# Fitting a nanobody to the helices of FliT

A tryptophan sits beside two leucines and a methionine on the helical surface of FliT, a flagellar protein from Gammaproteobacteria, forming a greasy patch bordered by charged side chains. The binder is a nanobody, numbered sequentially rather than by an antibody scheme. All structures and binding effects here are computed, and none has been tested experimentally.

Target: MTFTADGWAQRIKLLRLMSVEMLELAQAGGWDQVTEWEAKRRRLLEELFQQTPPAELAPALEEAARAALASDARLLELACEERDRLGDYLKSFGQGRRVRHAYQTF

Starting nanobody: QVQLVESGGGLVQAGGSLRLSCAASGSISSSLALGWYRQAPGKQRELVAAIFLERYLDYADSVKGRFTLSRDNAKNTVYLQMNSLKPEDTAVYYCNVYRGTPYWGQGTQVTVSS

Computed backbone of the complex, before any changes:
């Protein structure tokens, strides 16, 4: 499919805004929604990179792609922080239960 | 497939108002983009007003404060209220809905006379 110039501009803007939306959702703990938006953004990226953009819009596409990569890096940091928080909680909960159970078994 | 039919265009004197309507043949809920573009003779089609991801509102600088985008999801209709119209606003106005793929109306002519 060949896009018009305004069709390219619209998709580039959507790419940028999807990356912003995903980060806001992650910061609010909405990880299921992040996953849904990631799938939508992935489809848009596939469409955009199957074709050569108009020369006047190539820099904007490059910047939007870089912004998406930076957003993904930040999303990974937030996900790791959440995983570490849950892991610490589960360790103290699991260790406390395991210790209590061992004493009761003795 | 979504079909879009614009209405509300016409001839108006400078300083006047018009309200454009765009009736969609299907749901406009959860659209990635909804809005209006315009094309003046000899110019490229440009964004006038759009809402992206149901929350990010964008207006062209030349229309800020004069035009208001709105929608009615129950009626599958997008509106553009145009106030304080200027001759520079003369163009064909196109409705746009991005749902999986972008859909465009056939356009409605707005002519603003001095």
């Amino acid at each position: 499919m060949t896009f018009t110039a305004d069709g390219w501009a619209q998709r580039i803007k959507l790419l940028r805004l999807m990356s912003v939306e995903m980060l806001e959702l992650a910061q609010a703990g909405g990880w299921d929604q992040v996953t849904e938006w990631e799938a939508k953004r992935r489809r848009l990226l596939e469409e955009l990179f199957q074709q050569t953009p108009p020369a006047e819009l190539a820099p904007a596409l490059e910047e939007a792609a870089r912004a998406a990569l930076a957003s993904d890096a930040r999303l990974l940091e937030l996900a790791c922080e959440e995983r570490d928080r849950l892991g610490d909680y589960l360790k103290s909960f699991g260790q406390g239960r395991r210790v209590r159970h061992a004493y009761q078994t003795f | 497939q979504v079909q879009l039919v614009e209405s509300g265009g016409g001839l108006v004197q400078a300083g006047g108002s018009l309200r454009l309507s765009c009736a969609a043949s299907g749901s406009i809920s959860s659209s990635l983009a909804l809005g209006w573009y315009r094309q003046a003779p000899g110019k490229q089609r440009e964004l006038v007003a759009a809402i992206f991801l149901e929350r990010y509102l964008d207006y062209a600088d030349s229309v800020k404060g004069r035009f208001t985008l709105s929608r009615d999801n129950a009626k599958n209709t997008v509106y553009l209220q145009m106030n304080s119209l200027k001759p520079e606003d003369t163009a064909v106005y196109y409705c746009n809905v991005y749902r999986g793929t972008p859909y465009w109306g056939q356009g409605t002519q707005v002519t603003v006379s001095s």

Each mutant is built on, and compared with, the best design so far, called the working design. Mutations always refer to the nanobody.

## 1. L53E

Looking at L53E, the predicted binding verdict is strongly unfavorable. L53 in CDR2 rests against the target's L17, M18 and W37, while the mutant has no reliable pose. Burying a charge in this nonpolar patch is probably too costly.

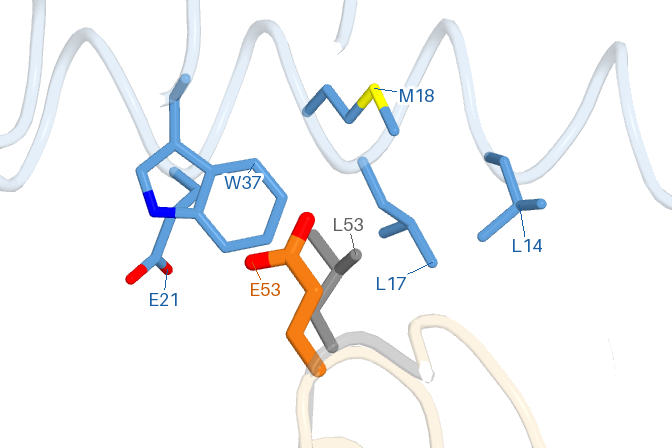
L53E laid onto the earlier pose near target L17, M18 and W37, with the old side chain gray, the new one orange and target residues blue. These views use one predicted model apiece and draw its polar contacts as dashes; some don't hold up in repeat predictions, and the text doesn't count them.

## 2. Y56F+Y98I

The binder with Y56F+Y98I is predicted to be a much weaker hit than the working design. Y56 in CDR2 touches target L17 and hydrogen-bonds to E21, and Y98 in CDR3 covers target Q10, R11 and L14. The mutant gives up a hydroxyl at 56 and a ring at 98 and finds no dependable placement. Either loss could be responsible.

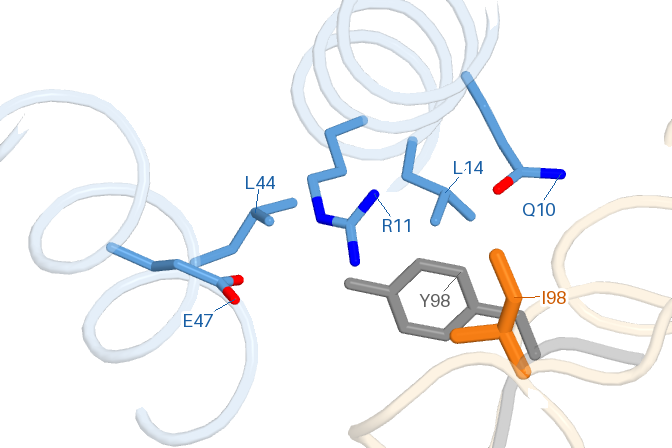
Y98I beside target Q10, R11 and L14.

## 3. R55F

R55F falls far short of the working design in predicted binding. R55 in CDR2 forms salt bridges with target E21 and E24. Phenylalanine cannot pair with these acids, which likely explains why no convincing complex emerges.

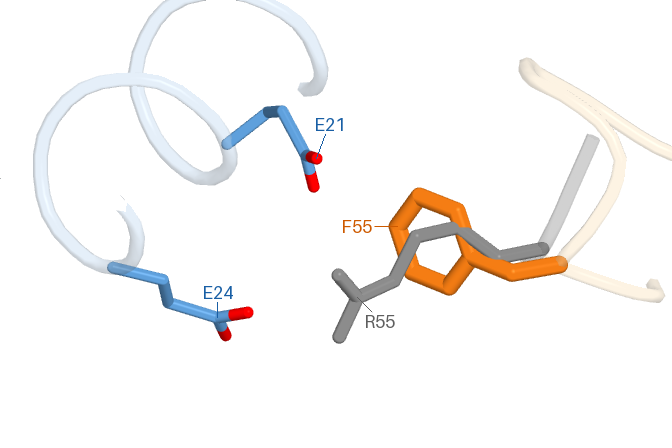
R55F laid onto the earlier pose near target E21 and E24.

## 4. L32H

With L32H, predicted binding holds about steady. L32 in CDR1 nestles against target L14, M18 and W37, but the mutant docks differently, with H32 touching target F49 and E62 and hydrogen-bonding to the latter. This does not show that histidine suits the original patch, and L32 stays.

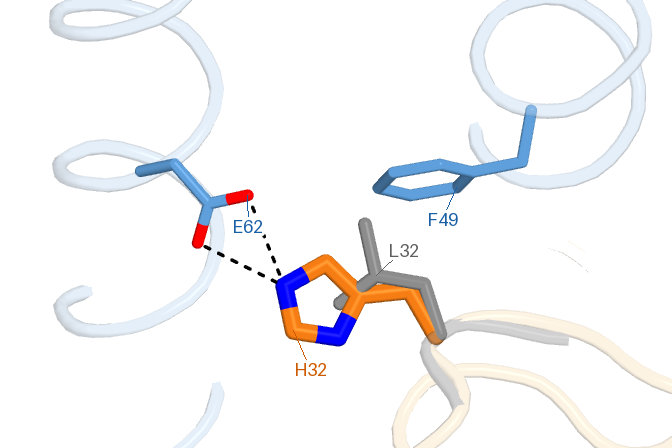
L32H near target F49 and E62, with the old binder laid onto the new pose.

## 5. L32I

Judged against the working design, the L32I variant's modeled hold is far looser. No trustworthy pose replaces leucine's fit against target L14, M18 and W37. Isoleucine is just as greasy but branches nearer the backbone, so shape may matter here.

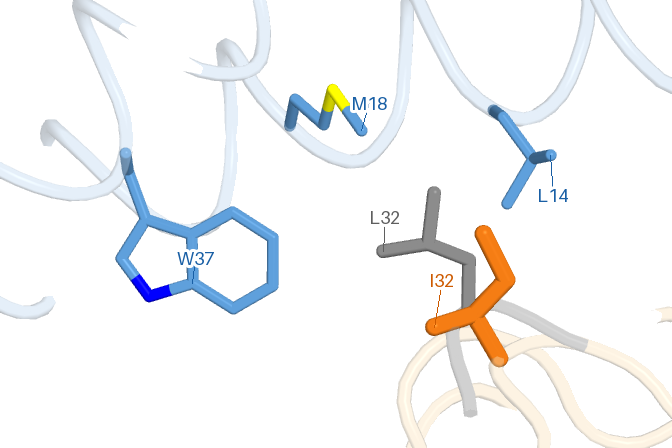
L32I beside target L14, M18 and W37.

## 6. R55K+Y98S

R55K+Y98S is expected to strengthen binding. K55 keeps both salt bridges to target E21 and E24 and also lies against E21. S98 trades tyrosine's broad contact for a hydrogen bond to target Q10. The nanobody's Y37 gains a hydrogen bond to Q10 too, and its G100 backbone gains one to target R11. Neither mutation can take sole credit, and both enter the working design.

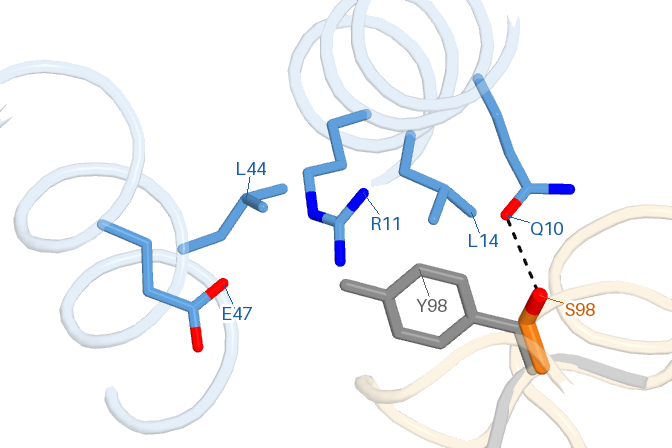
Y98S beside target Q10, R11 and L14.

## 7. F52L+L53F

For F52L+L53F, the predicted verdict is strongly unfavorable. F52 in CDR2 lies across target K13, L14 and L17, next to L53 on the tryptophan patch. Swapping them leaves no credible pose, suggesting that the placement of bulk matters as well as overall greasiness.

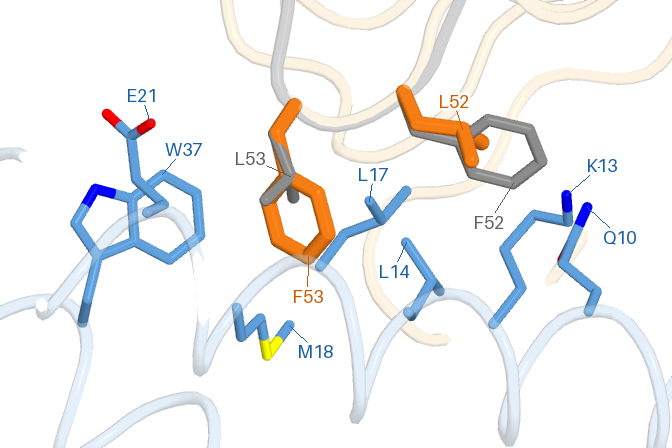
F52L+L53F laid onto the earlier pose near target K13, L14, L17, M18 and W37.

## 8. F52Y

F52Y makes a much stronger predicted hit than the working design. The ring still covers target K13, L14 and L17. Elsewhere, the nanobody's L53 reaches target E21, and its Y37 settles against target D6 while losing the bond to Q10. The new hydroxyl has no evident partner, so the contacts do not explain the size of the gain. F52Y is carried forward.

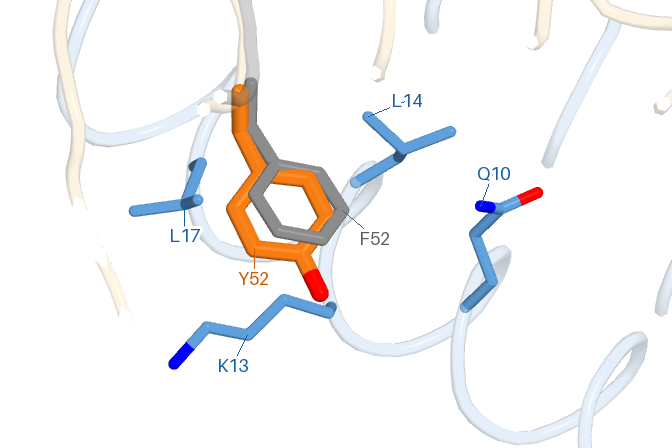
F52Y beside target K13, L14 and L17.

## 9. S98Y+G100F

S98Y+G100F roughly matches the working design in predicted binding. Y98 replaces serine's bond to target Q10 with contact across Q10, R11 and L14 and a hydrogen bond to R11. F100, also in CDR3, loses glycine's backbone bond to R11 and finds no stable partner. Gains and losses may cancel, and neither mutation is kept.

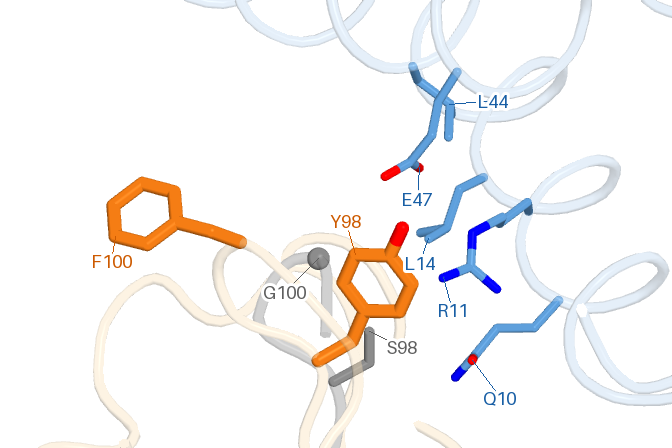
S98Y+G100F near target Q10, R11, L14, L44 and E47.

## 10. Y52G+Y56H+S98G

With Y52G+Y56H+S98G, predicted binding deteriorates sharply. The mutant loses the ring over target K13, L14 and L17 and the serine bond to Q10. It also replaces Y56, which now touches target L17 and V20 and hydrogen-bonds to E21 and E24. No reliable pose remains, and the blame cannot be divided.

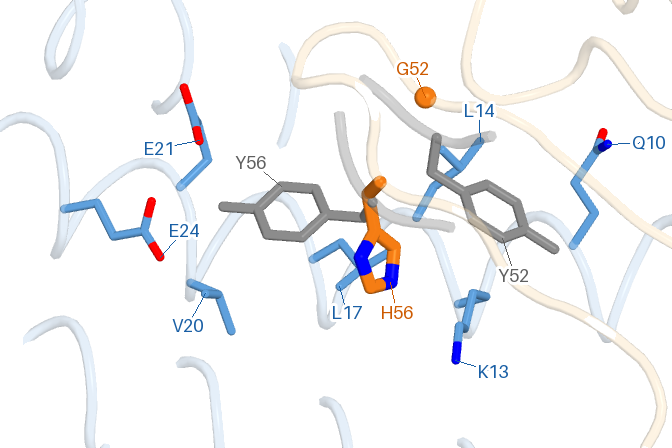
Y52G and Y56H laid onto the earlier pose near target K13, L14, L17, V20, E21 and E24.

## 11. Y56I+D58N

The Y56I+D58N variant's modeled grip is much looser. Isoleucine cannot make tyrosine's hydrogen bonds to target E21 and E24, and asparagine lacks the charge that pairs D58 in CDR2 with target K13. Either change might account for the uncertain docking.

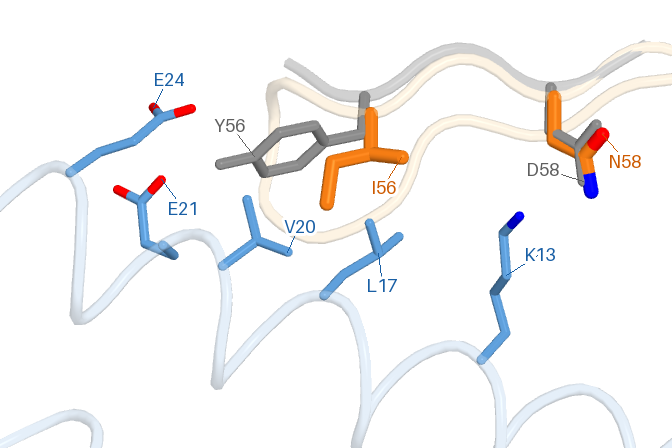
Y56I+D58N laid onto the earlier pose near target K13, L17, E21 and E24.

## 12. L32V+K55P+P102I

L32V+K55P+P102I is expected to weaken binding severely. Valine shortens the side chain facing target L14, M18 and W37, and proline removes the charge facing E21 and E24. P102 in CDR3 only grazes target Q10 and R11. The mutant has no settled pose, and earlier single mutants make positions 32 and 55 the likelier suspects.

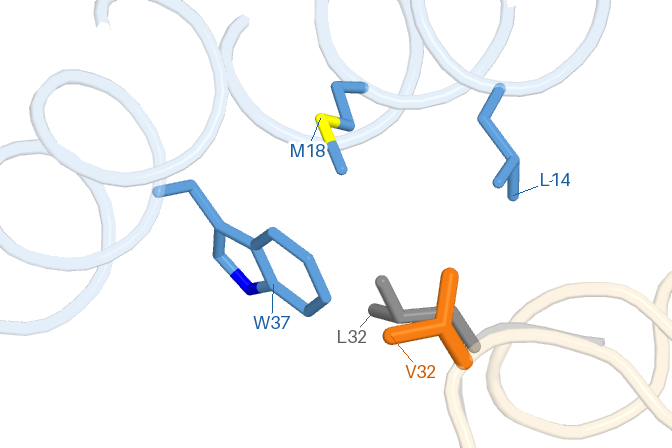
L32V laid onto the earlier pose near target L14, M18 and W37.

## 13. A33V+G100F

Looking at A33V+G100F, the predicted verdict is neutral. In CDR1, A33 hardly reaches target Q10, whereas valine meets Q10 and L14. F100 keeps the backbone bond to target R11 and leans on K40, R43, L44 and E47, and the nanobody's Y37 regains its bond to Q10. However, L53 slips off target E21 and Y56 off target V20, perhaps offsetting the gains. The working design stands.

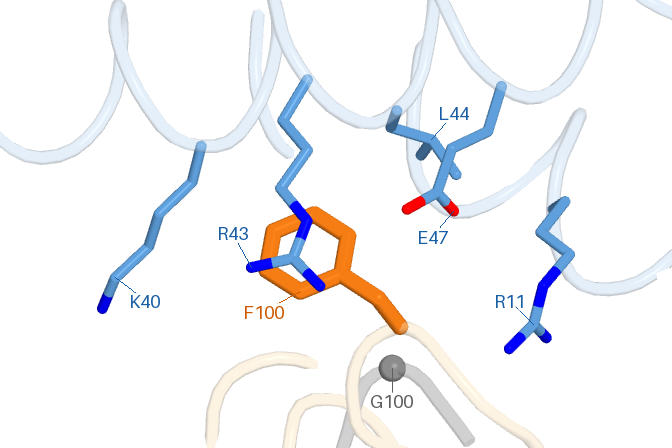
G100F beside target R11, K40, R43, L44 and E47.

## 14. Y56V+P102Y

The binder with Y56V+P102Y is a far weaker predicted hit. Valine lacks tyrosine's reach and its hydroxyl for target E21 and E24, while Y102 adds bulk where proline only skims target Q10 and R11. No dependable pose appears. Every mutant replacing Y56 has fared badly, though each carries another mutation.

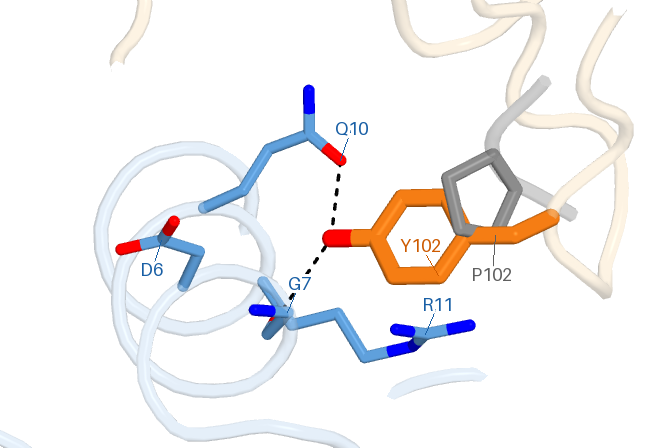
P102Y near target D6, G7, Q10 and R11.

## 15. G100F

G100F alone is about level with the working design in predicted binding. The backbone bond to target R11 survives, the ring lies on K40, R43 and L44, and the nanobody's P102 touches target F3. Again L53 and Y56 lose contact with target E21 and V20, respectively. Added surface in CDR3 seems to come at a cost in CDR2, and the mutation is not adopted.

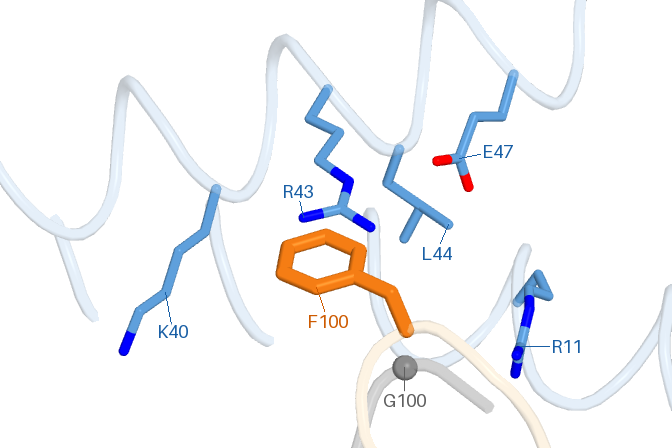
G100F beside target R11, K40, R43 and L44.

## 16. Y52T+S98E

With Y52T+S98E, predicted binding drops steeply. T52 retains target L14 and L17 but loses K13. E98 exchanges serine's bond to target Q10 for a salt bridge to R11 and contact with L14. The pose shifts, bringing the nanobody's S30 and L32 to target K40 and its R45 to target T4. Meanwhile L32 leaves target W37, and salt bridges break between R45 and target D6 and between K55 and target E24. The new contacts apparently do not repay these losses.

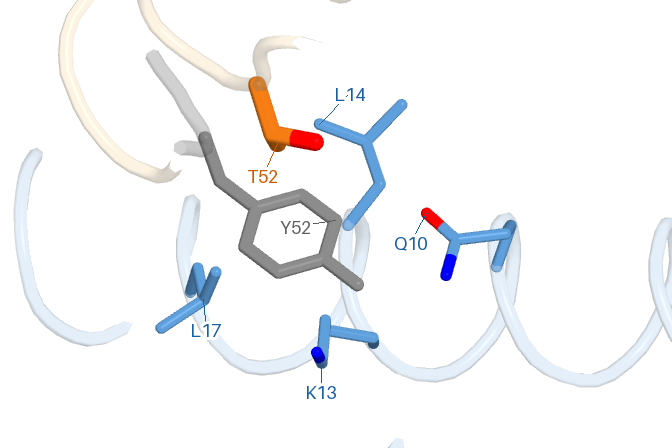
Y52T beside target K13, L14 and L17.

## 17. S98Y+G100F+P102S

Judged against the working design, the S98Y+G100F+P102S variant's modeled hold is firmer. Y98 covers target Q10, R11 and L14 in place of serine's bond, and F100 trades the backbone bond to R11 for contact with K40, R43 and L44. S102, like proline, only brushes Q10 and R11. Since this mutant differs from mutant 9 only by P102S, serine appears to tip the balance. Its own contacts do not explain why, but removing proline may free the loop to seat both rings. All three mutations are kept.

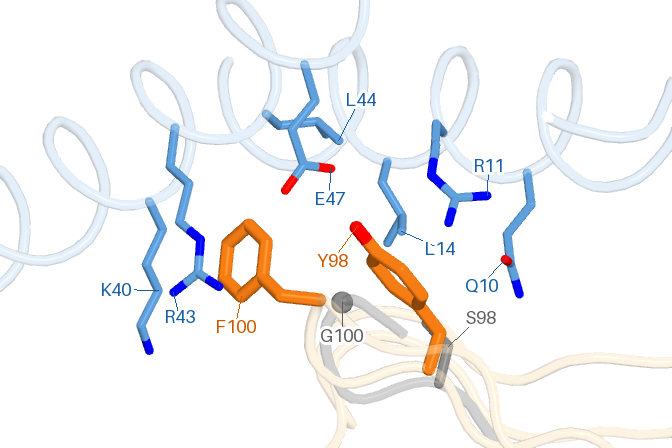
S98Y and G100F beside target Q10, R11, L14, K40, R43 and L44.

## What FliT wants from a binder

Mutant 17 is the best design overall, with a confidently modeled interface and far better predicted binding than the start. Its net changes are F52Y+R55K+G100F+P102S, with position 98 back to tyrosine.

Final nanobody: QVQLVESGGGLVQAGGSLRLSCAASGSISSSLALGWYRQAPGKQRELVAAIYLEKYLDYADSVKGRFTLSRDNAKNTVYLQMNSLKPEDTAVYYCNVYRFTSYWGQGTQVTVSS

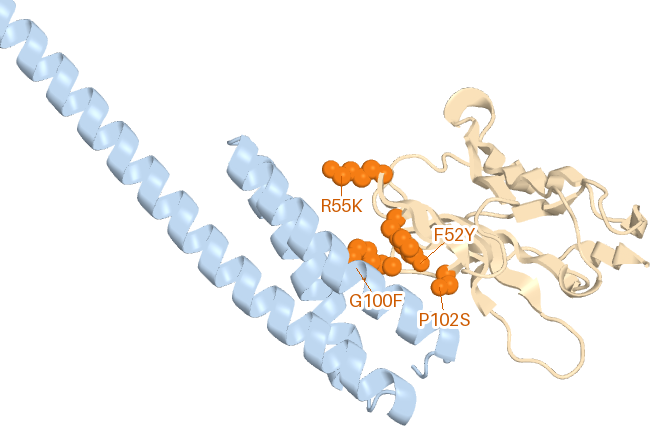
The final complex, with the target pale blue, the binder pale orange and side chains that differ from the start shown as orange spheres.

The predictions favor leucines at nanobody positions 32 and 53 against the target's L14, L17, M18 and W37 patch, with tyrosine at 52 across K13, L14 and L17. Around this core they favor complementary polar groups: K55 for target E21 and E24, Y56 for E21, D58 for K13, framework R45 for D6 and N96 for Q10, though the last two are never varied. In CDR3, rings at 98 and 100 cover the target's Q10, R11 and L14 and its K40, R43 and L44, but bring a predicted gain only alongside serine at 102.

The models argue against an acid at 53, isoleucine at 32 and loss of the positive charge at 55. Less certainly, because these changes come with others, they also discourage removing the ring at 52 or replacing Y56.